Editing a nanobody against an archaeal nucleotidyltransferase domain

An arginine flanked by a glutamate and another arginine marks a loop on the target, a nucleotidyltransferase domain-containing protein from a Candidatus Bathyarchaeota archaeon. The site also spans nearby helices and strands. All structures and changes in binding described here are computed, not measured.

Target: MAKTGGQVRVTYPALSRRQVVERLRQAYRRLKIKLPVSKMILYGSYATGRYTAGSDIDLLVVYEGERREDAYKLVSSEIALPRLEPKVYTQREFNILISRSRKFAVTLNSEGVEIS

Starting nanobody: QVQLVESGGGLVQAGGSLRLSCGASGTTEKILLTGWYRQASGKQRELVASILLDGSTRYADSVKGRFTISRDNAKNTVYLQMNSLKPEDTAVYYCKAELLELPPEYGYWGQGTQVTVSS

The predicted pose of the binder on its target:
């Protein structure tokens, strides 16, 4: 629900947390056929339940092997959720990320929801 | 915010060498990966080489053994040493920086530098 002309704008999320998790689990199974995913974690406001209509769906995807230039596009297309914000890394890249970003490492550990 | 400036391109005869430089400024401590890409006229941009924050490197098969990517952290500069150049290496070469915690599509690109290899 959105209005213009100075009125308060209220919009509701298209999907609930439960629906997002269900959709991600279904997509995970399809994605594994195409990309050797080893880790898929929902984090951020959808993981904690503090999401609004404007919230992104924050998703970590880690895959085995060498970097693929098509990995981000593949993940985005297979899941096809509105406002999806995937972070897609090889295991090596993910290890670097965790070692360099204490905030992100804490976020995953404290609030992450394992999809796989 | 990261700004990238490439240099070192030019005209060279087949069998020759060039060294490309990609100087980075801004929040360079946020860079996870720096890559060199190239785009020949009428072709899609392709990865040539990349170097991760931990120093590990990757190369396209077409350049393995001829090109070397390296990084000088003191100068915030990534180099591409190109040896045994072939006419097929003719392209605009672009530097790209991908940041920690951001998708590759939010990466920063340089303006490109032309490399032309004559027979």
């Amino acid at each position: 629900m959105a209005k213009t002309g100075g009125q308060v704008r209220v919009t509701y999320p298209a999907l609930s947390r439960r629906q997002v998790v269900e959709r991600l689990r279904q997509a995970y199974r399809r994605l594994k056929i195409k990309l050797p995913v080893s880790k898929m974690i929902l984090y951020g406001s959808y993981a904690t339940g503090r999401y609004t209509a404007g919230s992104d769906i924050d998703l970590l995807v880690v895959y085995e092997g060498e970097r693929r230039e098509d990995a981000y596009k593949l993940v985005s297309s297979e899941i096809a959720l509105p406002r999806l914000e995937p972070k897609v890394y090889t295991q090596r890249e993910f290890n670097i990320l965790i070692s360099r970003s204490r905030k992100f490492a804490v976020t995953l550990n404290s609030e992450g929801v394992e999809i796989s | 915010q990261v700004q990238l400036v490439e240099s070192g391109g030019g005209l060279v005869q087949a069998g020759g060498s060039l060294r490309l430089s990609c100087g980075a400024s801004g929040t360079t401590e946020k860079i996870l990966l720096t890559g060199w890409y190239r785009q020949a006229s009428g072709k899609q941009r392709e990865l040539v080489a990349s170097i991760l924050l931990d120093g590990s490197t990757r190369y396209a098969d077409s350049v393995k053994g001829r090109f070397t990517i390296s990084r000088d952290n003191a100068k915030n500069t990534v180099y591409l040493q190109m040896n045994s150049l072939k006419p097929e290496d003719t392209a605009v070469y672009y530097c790209k920086a991908e940041l920690l915690e951001l998708p590759p599509e939010y990466g920063y690109w340089g303006q490109g530098t032309q490399v032309t290899v004559s027979s």

Numbering is sequential along each chain, with no antibody scheme. Each trial edits the template, the best design so far.

Problem: What is the expected effect of Leu52→Glu in the binder's CDR2?

Solution: It is expected to diminish binding greatly. Leu52 rests against target Arg92, Glu93 and Ile96, whereas the variant finds no reliable placement. A charge probably fits poorly in this greasy contact.

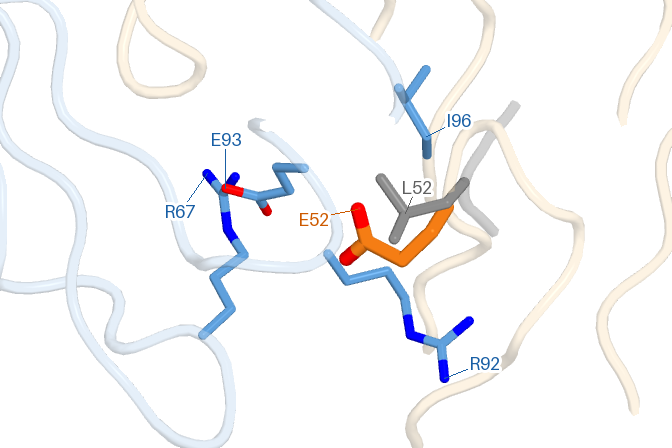
Leu52→Glu, laid onto the earlier pose, by target Arg92, Glu93 and Ile96, with the old side chain gray, the new orange and the target blue. In every panel, a dashed line is a polar contact in that particular model; the discussion ignores those that don't recur across predictions.

Problem: How would you classify Leu32→Asp in CDR1 together with Leu53→Lys in CDR2?

Solution: Strongly affinity-reducing, by prediction. Leu32 lies against target Tyr89 and Ile96, and Leu53 against Ile96 and Arg100. With both charged, no convincing complex emerges, plausibly because Ile96 loses hydrophobic cover.

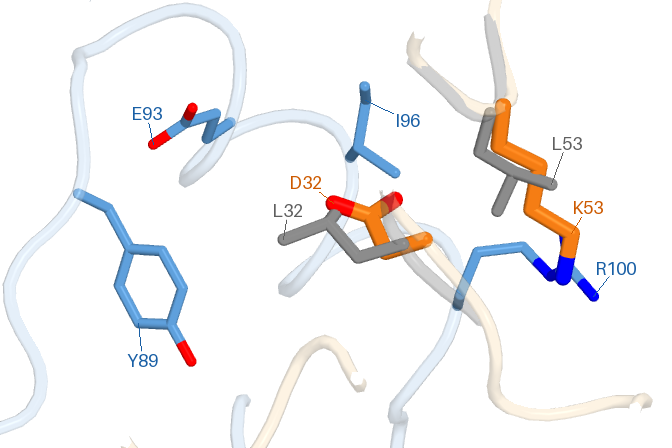
Leu32→Asp and Leu53→Lys, laid onto the earlier pose, near target Tyr89, Ile96 and Arg100.

Problem: Does Arg58→Glu in CDR2 with Glu98→Arg in CDR3 bind more tightly or more loosely than the template?

Solution: Far more loosely, the prediction says. Binder Arg58 hydrogen-bonds to the backbone of target Arg67, and Glu98 forms a salt bridge with its side chain. Reversing both charges leaves the binding position uncertain, and neither edit can be singled out.

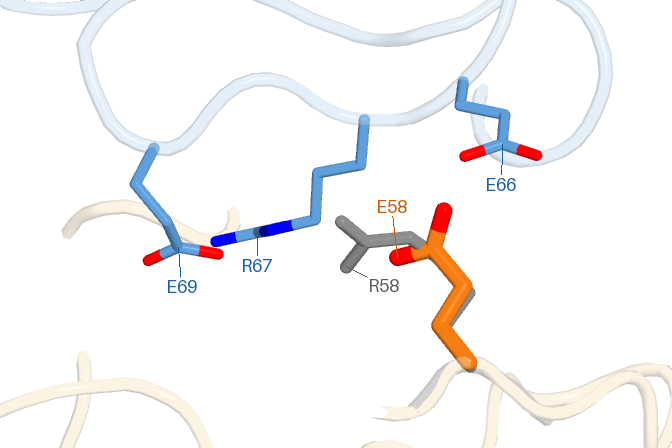
Arg58→Glu, laid onto the earlier pose, near target Glu66, Arg67 and Glu69.

Problem: Do Glu29→Asp in CDR1 and Pro104→Ile in CDR3 make a better or a worse binder?

Solution: Neither; predicted binding stays comparable. Position 29 gives up only a faint touch on target Arg100. Ile104 trades proline's contact with target Tyr72 for a light brush against Arg67 and Val88. The template stays.

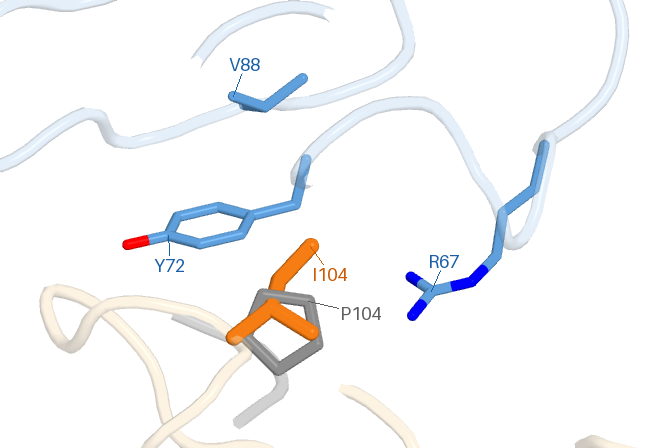
Pro104→Ile near target Arg67, Tyr72 and Val88.

Problem: Up, down or flat: how does Lys30→Asp in CDR1 with Ser56→Ile in CDR2 affect binding?

Solution: Up, as modelled, and both edits enter the template. Position 30 makes no lasting contact before or after, and position 56 leans on target Arg92 either way, so the contacts do not explain the gain. Isoleucine may cover the arginine's stem better, or aspartate may suit the positive surface nearby.

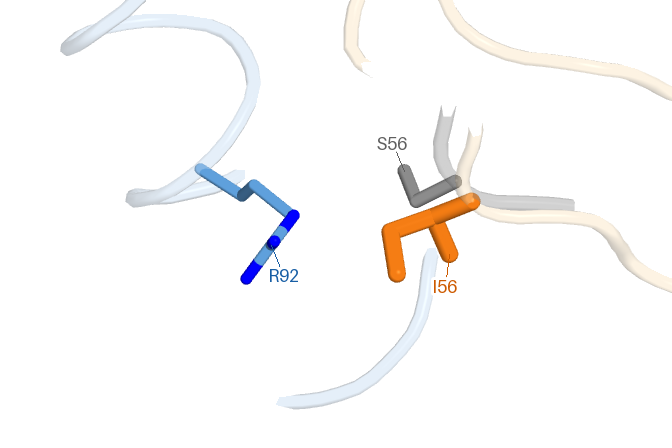
Ser56→Ile beside target Arg92.

Problem: What should we expect from Leu33→Met in CDR1 with Glu98→Leu in CDR3?

Solution: Diminished binding is expected. Leu33's packing and Glu98's salt bridge with target Arg67 both fade to grazing contacts, while binder Arg58 switches its salt bridge from target Glu69 to Glu66. A looser hold on Arg67 is the likely cost.

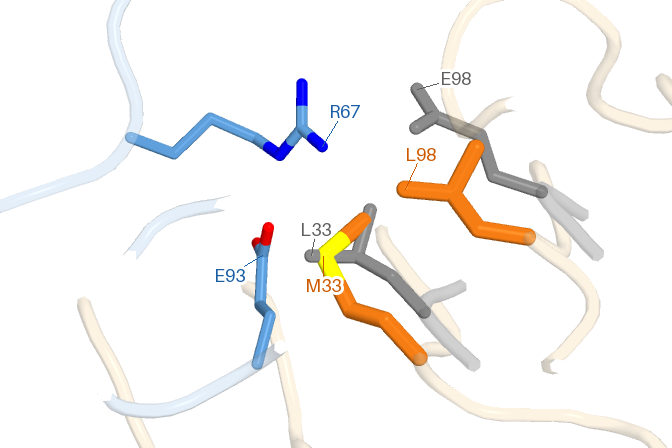
Leu33→Met and Glu98→Leu with target Arg67 and Glu93.

Problem: Is Leu52→Arg in CDR2 affinity-enhancing, affinity-reducing or neutral?

Solution: It is predicted to be sharply affinity-reducing. Leucine's fit against target Arg92, Glu93 and Ile96 gives way to an unsettled complex. Both charges fare badly here, suggesting a need for a nonpolar side chain.

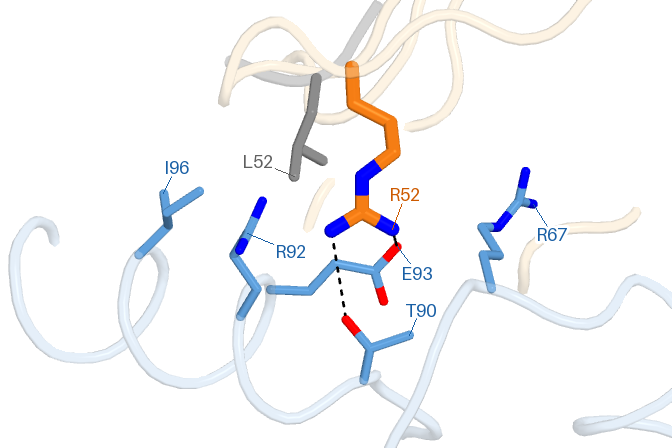
Leu52→Arg near target Arg92, Glu93 and Ile96.

Problem: Does Leu32→Tyr in CDR1 with Leu53→Glu in CDR2 tighten or loosen binding?

Solution: It loosens predicted binding. Tyr32 keeps target Tyr89 and Glu93 but loses Ile96. Glu53 retains leucine's contacts and adds a salt bridge to target Arg100, which apparently cannot offset the reduced hydrophobic cover.

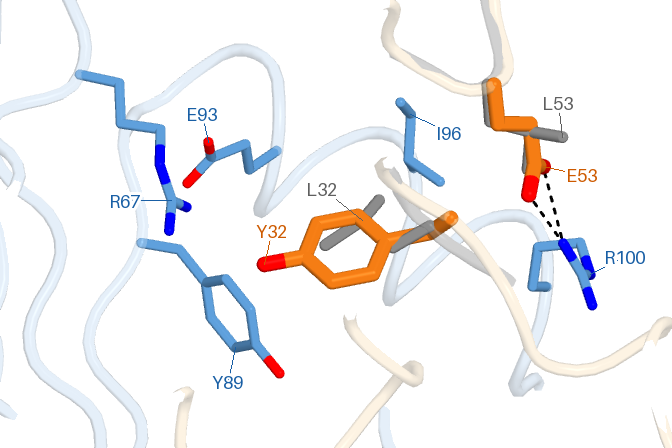
Leu32→Tyr and Leu53→Glu by target Tyr89, Glu93, Ile96 and Arg100.

Problem: Does Pro104→His in CDR3 give a better or a worse binder?

Solution: A far better one, by prediction, and it becomes the template. Histidine keeps proline's contact with target Tyr72, adds Val88 and hydrogen-bonds to Arg67. Elsewhere, binder Asp30 gains a salt bridge to target Arg100, while binder Glu101 and Pro103 shed some contacts. Since isoleucine brought no gain here, a ring that also hydrogen-bonds seems to matter.

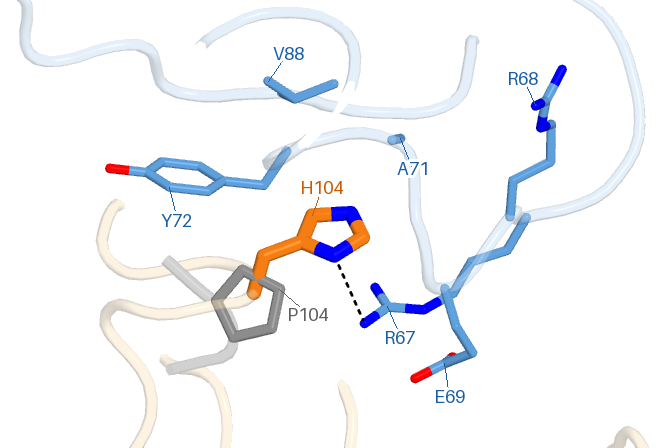
Pro104→His among target Arg67, Tyr72 and Val88.

Problem: Does binding go up, go down or stay flat with Asp54→Asn in CDR2 and Pro103→Ile in CDR3?

Solution: Far down, as computed. Asp54 forms a salt bridge with target Arg92, and Pro103 sits on target Lys87 and Tyr89. The variant has no dependable docking, perhaps through lost charge, lost loop stiffness or both.

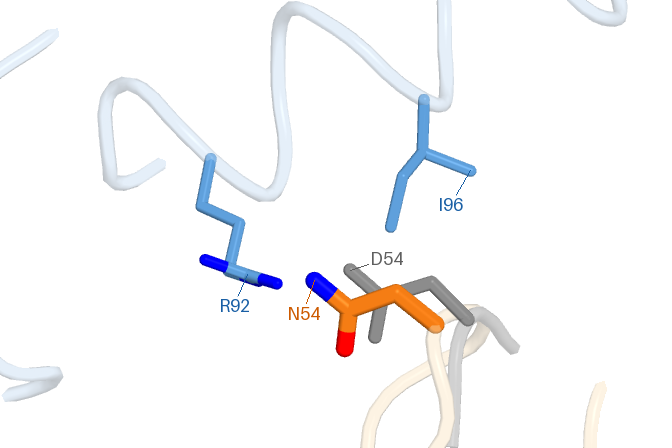
Asp54→Asn, laid onto the earlier pose, near target Arg92 and Ile96.

Problem: What effect is expected from Leu53→Arg in CDR2?

Solution: Binding is expected to fall steeply. Arginine still touches target Ile96 and Arg100, but brings positive charge beside the latter, and binder Asp30 loses its salt bridge there. Repulsion probably compounds the loss of a hydrophobic side chain.

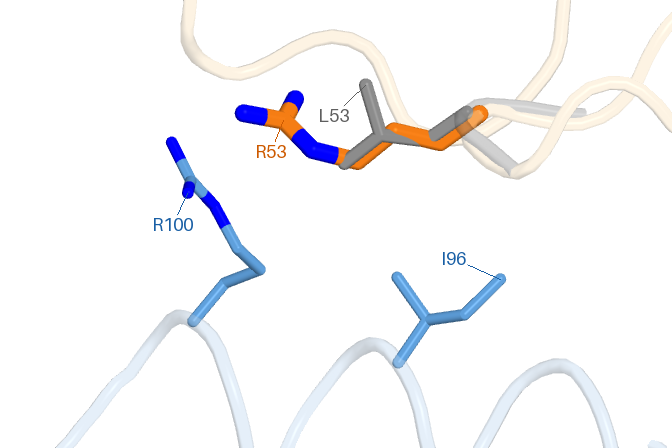
Leu53→Arg beside target Ile96 and Arg100.

Problem: How does Leu100→Lys with Pro103→Asn, both in CDR3, classify?

Solution: As heavily affinity-reducing in the prediction. Leu100 nestles against target Leu97 and Arg100 and makes a backbone hydrogen bond to Tyr89, which Pro103 also touches. With polar replacements no trustworthy arrangement appears, possibly because the loop loses packing and shape.

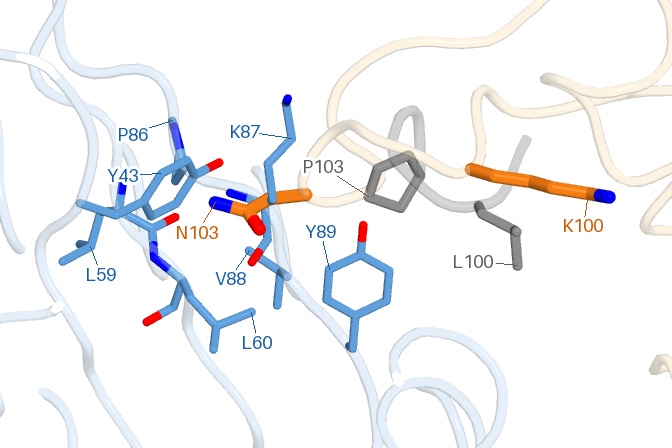
Leu100→Lys and Pro103→Asn, laid onto the earlier pose, near target Lys87, Val88 and Tyr89.

Problem: Does Asp30→Glu in CDR1 bind more tightly or more loosely?

Solution: Neither; it is predicted to bind about as well. Both acids form a salt bridge with target Arg100, so length seems unimportant. The template keeps Asp30.

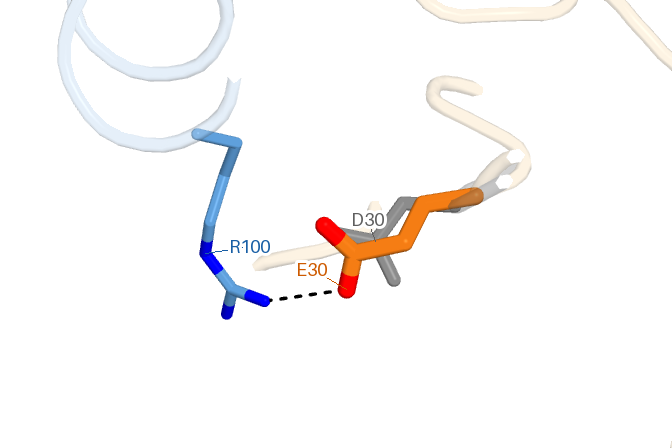
Asp30→Glu beside target Arg100.

Problem: Is the binder better or worse with Leu53→Lys in CDR2 and Glu101→Asp in CDR3?

Solution: Much worse, as modelled. Lys53 keeps leucine's contacts but crowds target Arg100 with like charge, and binder Asp30's salt bridge disappears. The shorter Asp101 keeps its backbone hydrogen bond to target Lys87 but no longer reaches Ser101 or Phe104. Either edit could be responsible.

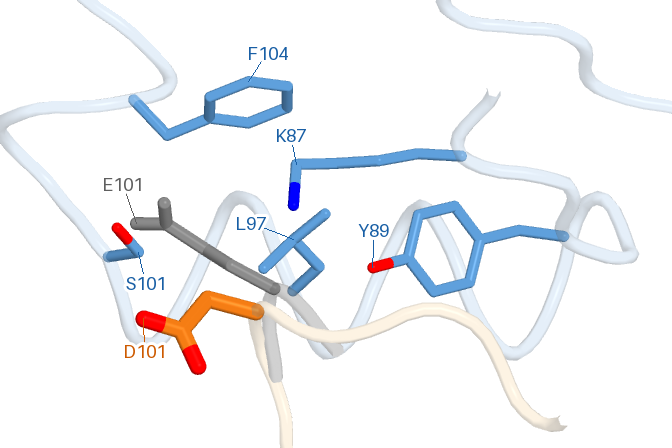
Glu101→Asp near target Lys87, Ser101 and Phe104.

Problem: Up, down or flat for His104→Tyr in CDR3?

Solution: Flat, by prediction, so His104 stays. Tyrosine keeps target Tyr72 and Val88, spreads over Arg67, Glu69 and Ala71, and replaces the hydrogen bond to Arg67 with bonds to Tyr63 and the Arg68 backbone. Either polar ring seems to serve, and extra contacts bring no clear gain.

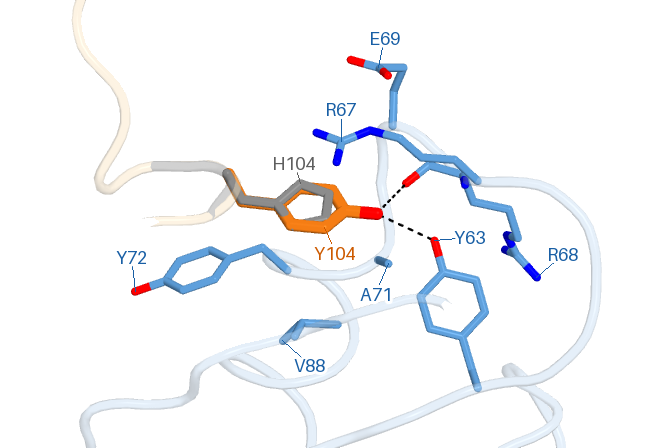
His104→Tyr among target Tyr63, Arg67, Arg68, Tyr72 and Val88.

Problem: What is the expected effect of Asp30→Arg in CDR1 with His104→Pro in CDR3?

Solution: Greatly diminished binding is expected. Arg30 forfeits the salt bridge to target Arg100. Pro104 keeps target Tyr72 but loses Val88 and the hydrogen bond to Arg67. This undoes a large earlier gain, so arginine's share is unclear.

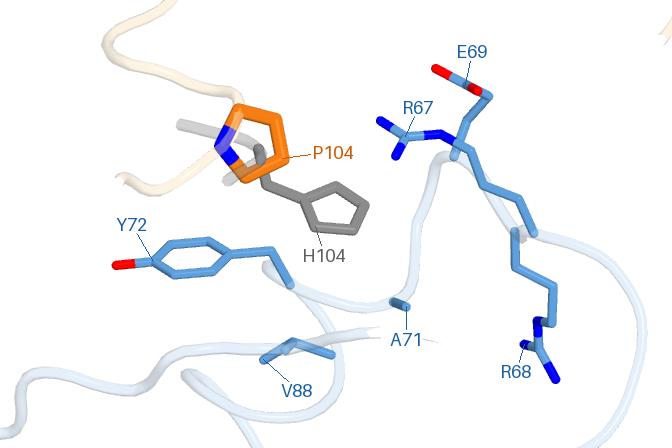
His104→Pro near target Arg67, Tyr72 and Val88.

Problem: Is Pro103→Ser in CDR3 enhancing, reducing or neutral for affinity?

Solution: Strongly reducing, as predicted. Serine keeps target Lys87 but trades Tyr89 for Tyr72, while binder Glu101 slips off target Phe104 and binder His104 off Val88. Proline's rigid ring probably positions its neighbours, consistent with the poor showing of the isoleucine and asparagine variants.

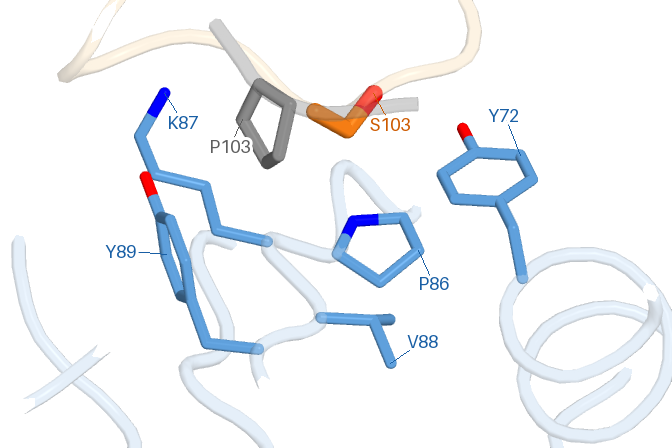
Pro103→Ser near target Tyr72, Lys87 and Tyr89.

The best design carries Lys30→Asp, Ser56→Ile and Pro104→His, and is predicted to bind far better than the start, with a confidently modelled interface.

Final nanobody: QVQLVESGGGLVQAGGSLRLSCGASGTTEDILLTGWYRQASGKQRELVASILLDGITRYADSVKGRFTISRDNAKNTVYLQMNSLKPEDTAVYYCKAELLELPHEYGYWGQGTQVTVSS

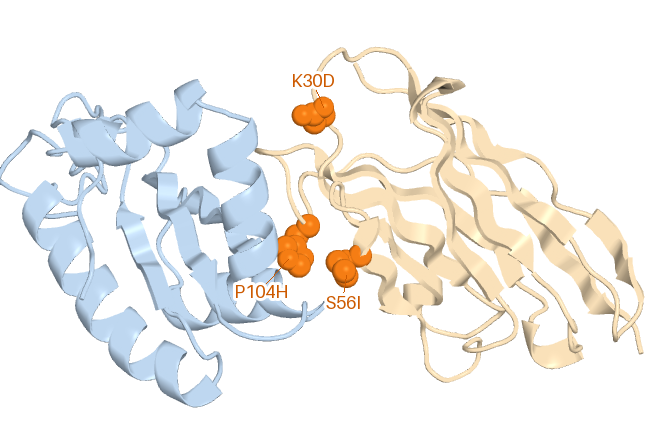
The final complex, target pale blue and binder pale orange, with side chains that differ from the start as orange spheres.

Against this target, the predictions favor hydrophobic cover around Ile96 and Leu97, from binder leucines 32, 52, 53 and 100, bordered by acids: binder Asp54 for target Arg92, Glu98 for Arg67, and Asp or Glu at 30 for Arg100. In CDR3 they favor glutamate's reach at 101, proline at 103, and histidine or tyrosine at 104 against target Tyr72 and Val88. The evidence is clearest at binder positions 52, 53, 103 and 104, where edits are tested alone. The predictions disfavor either charge at 52, positive charge at 53 beside target Arg100, and replacing Pro103.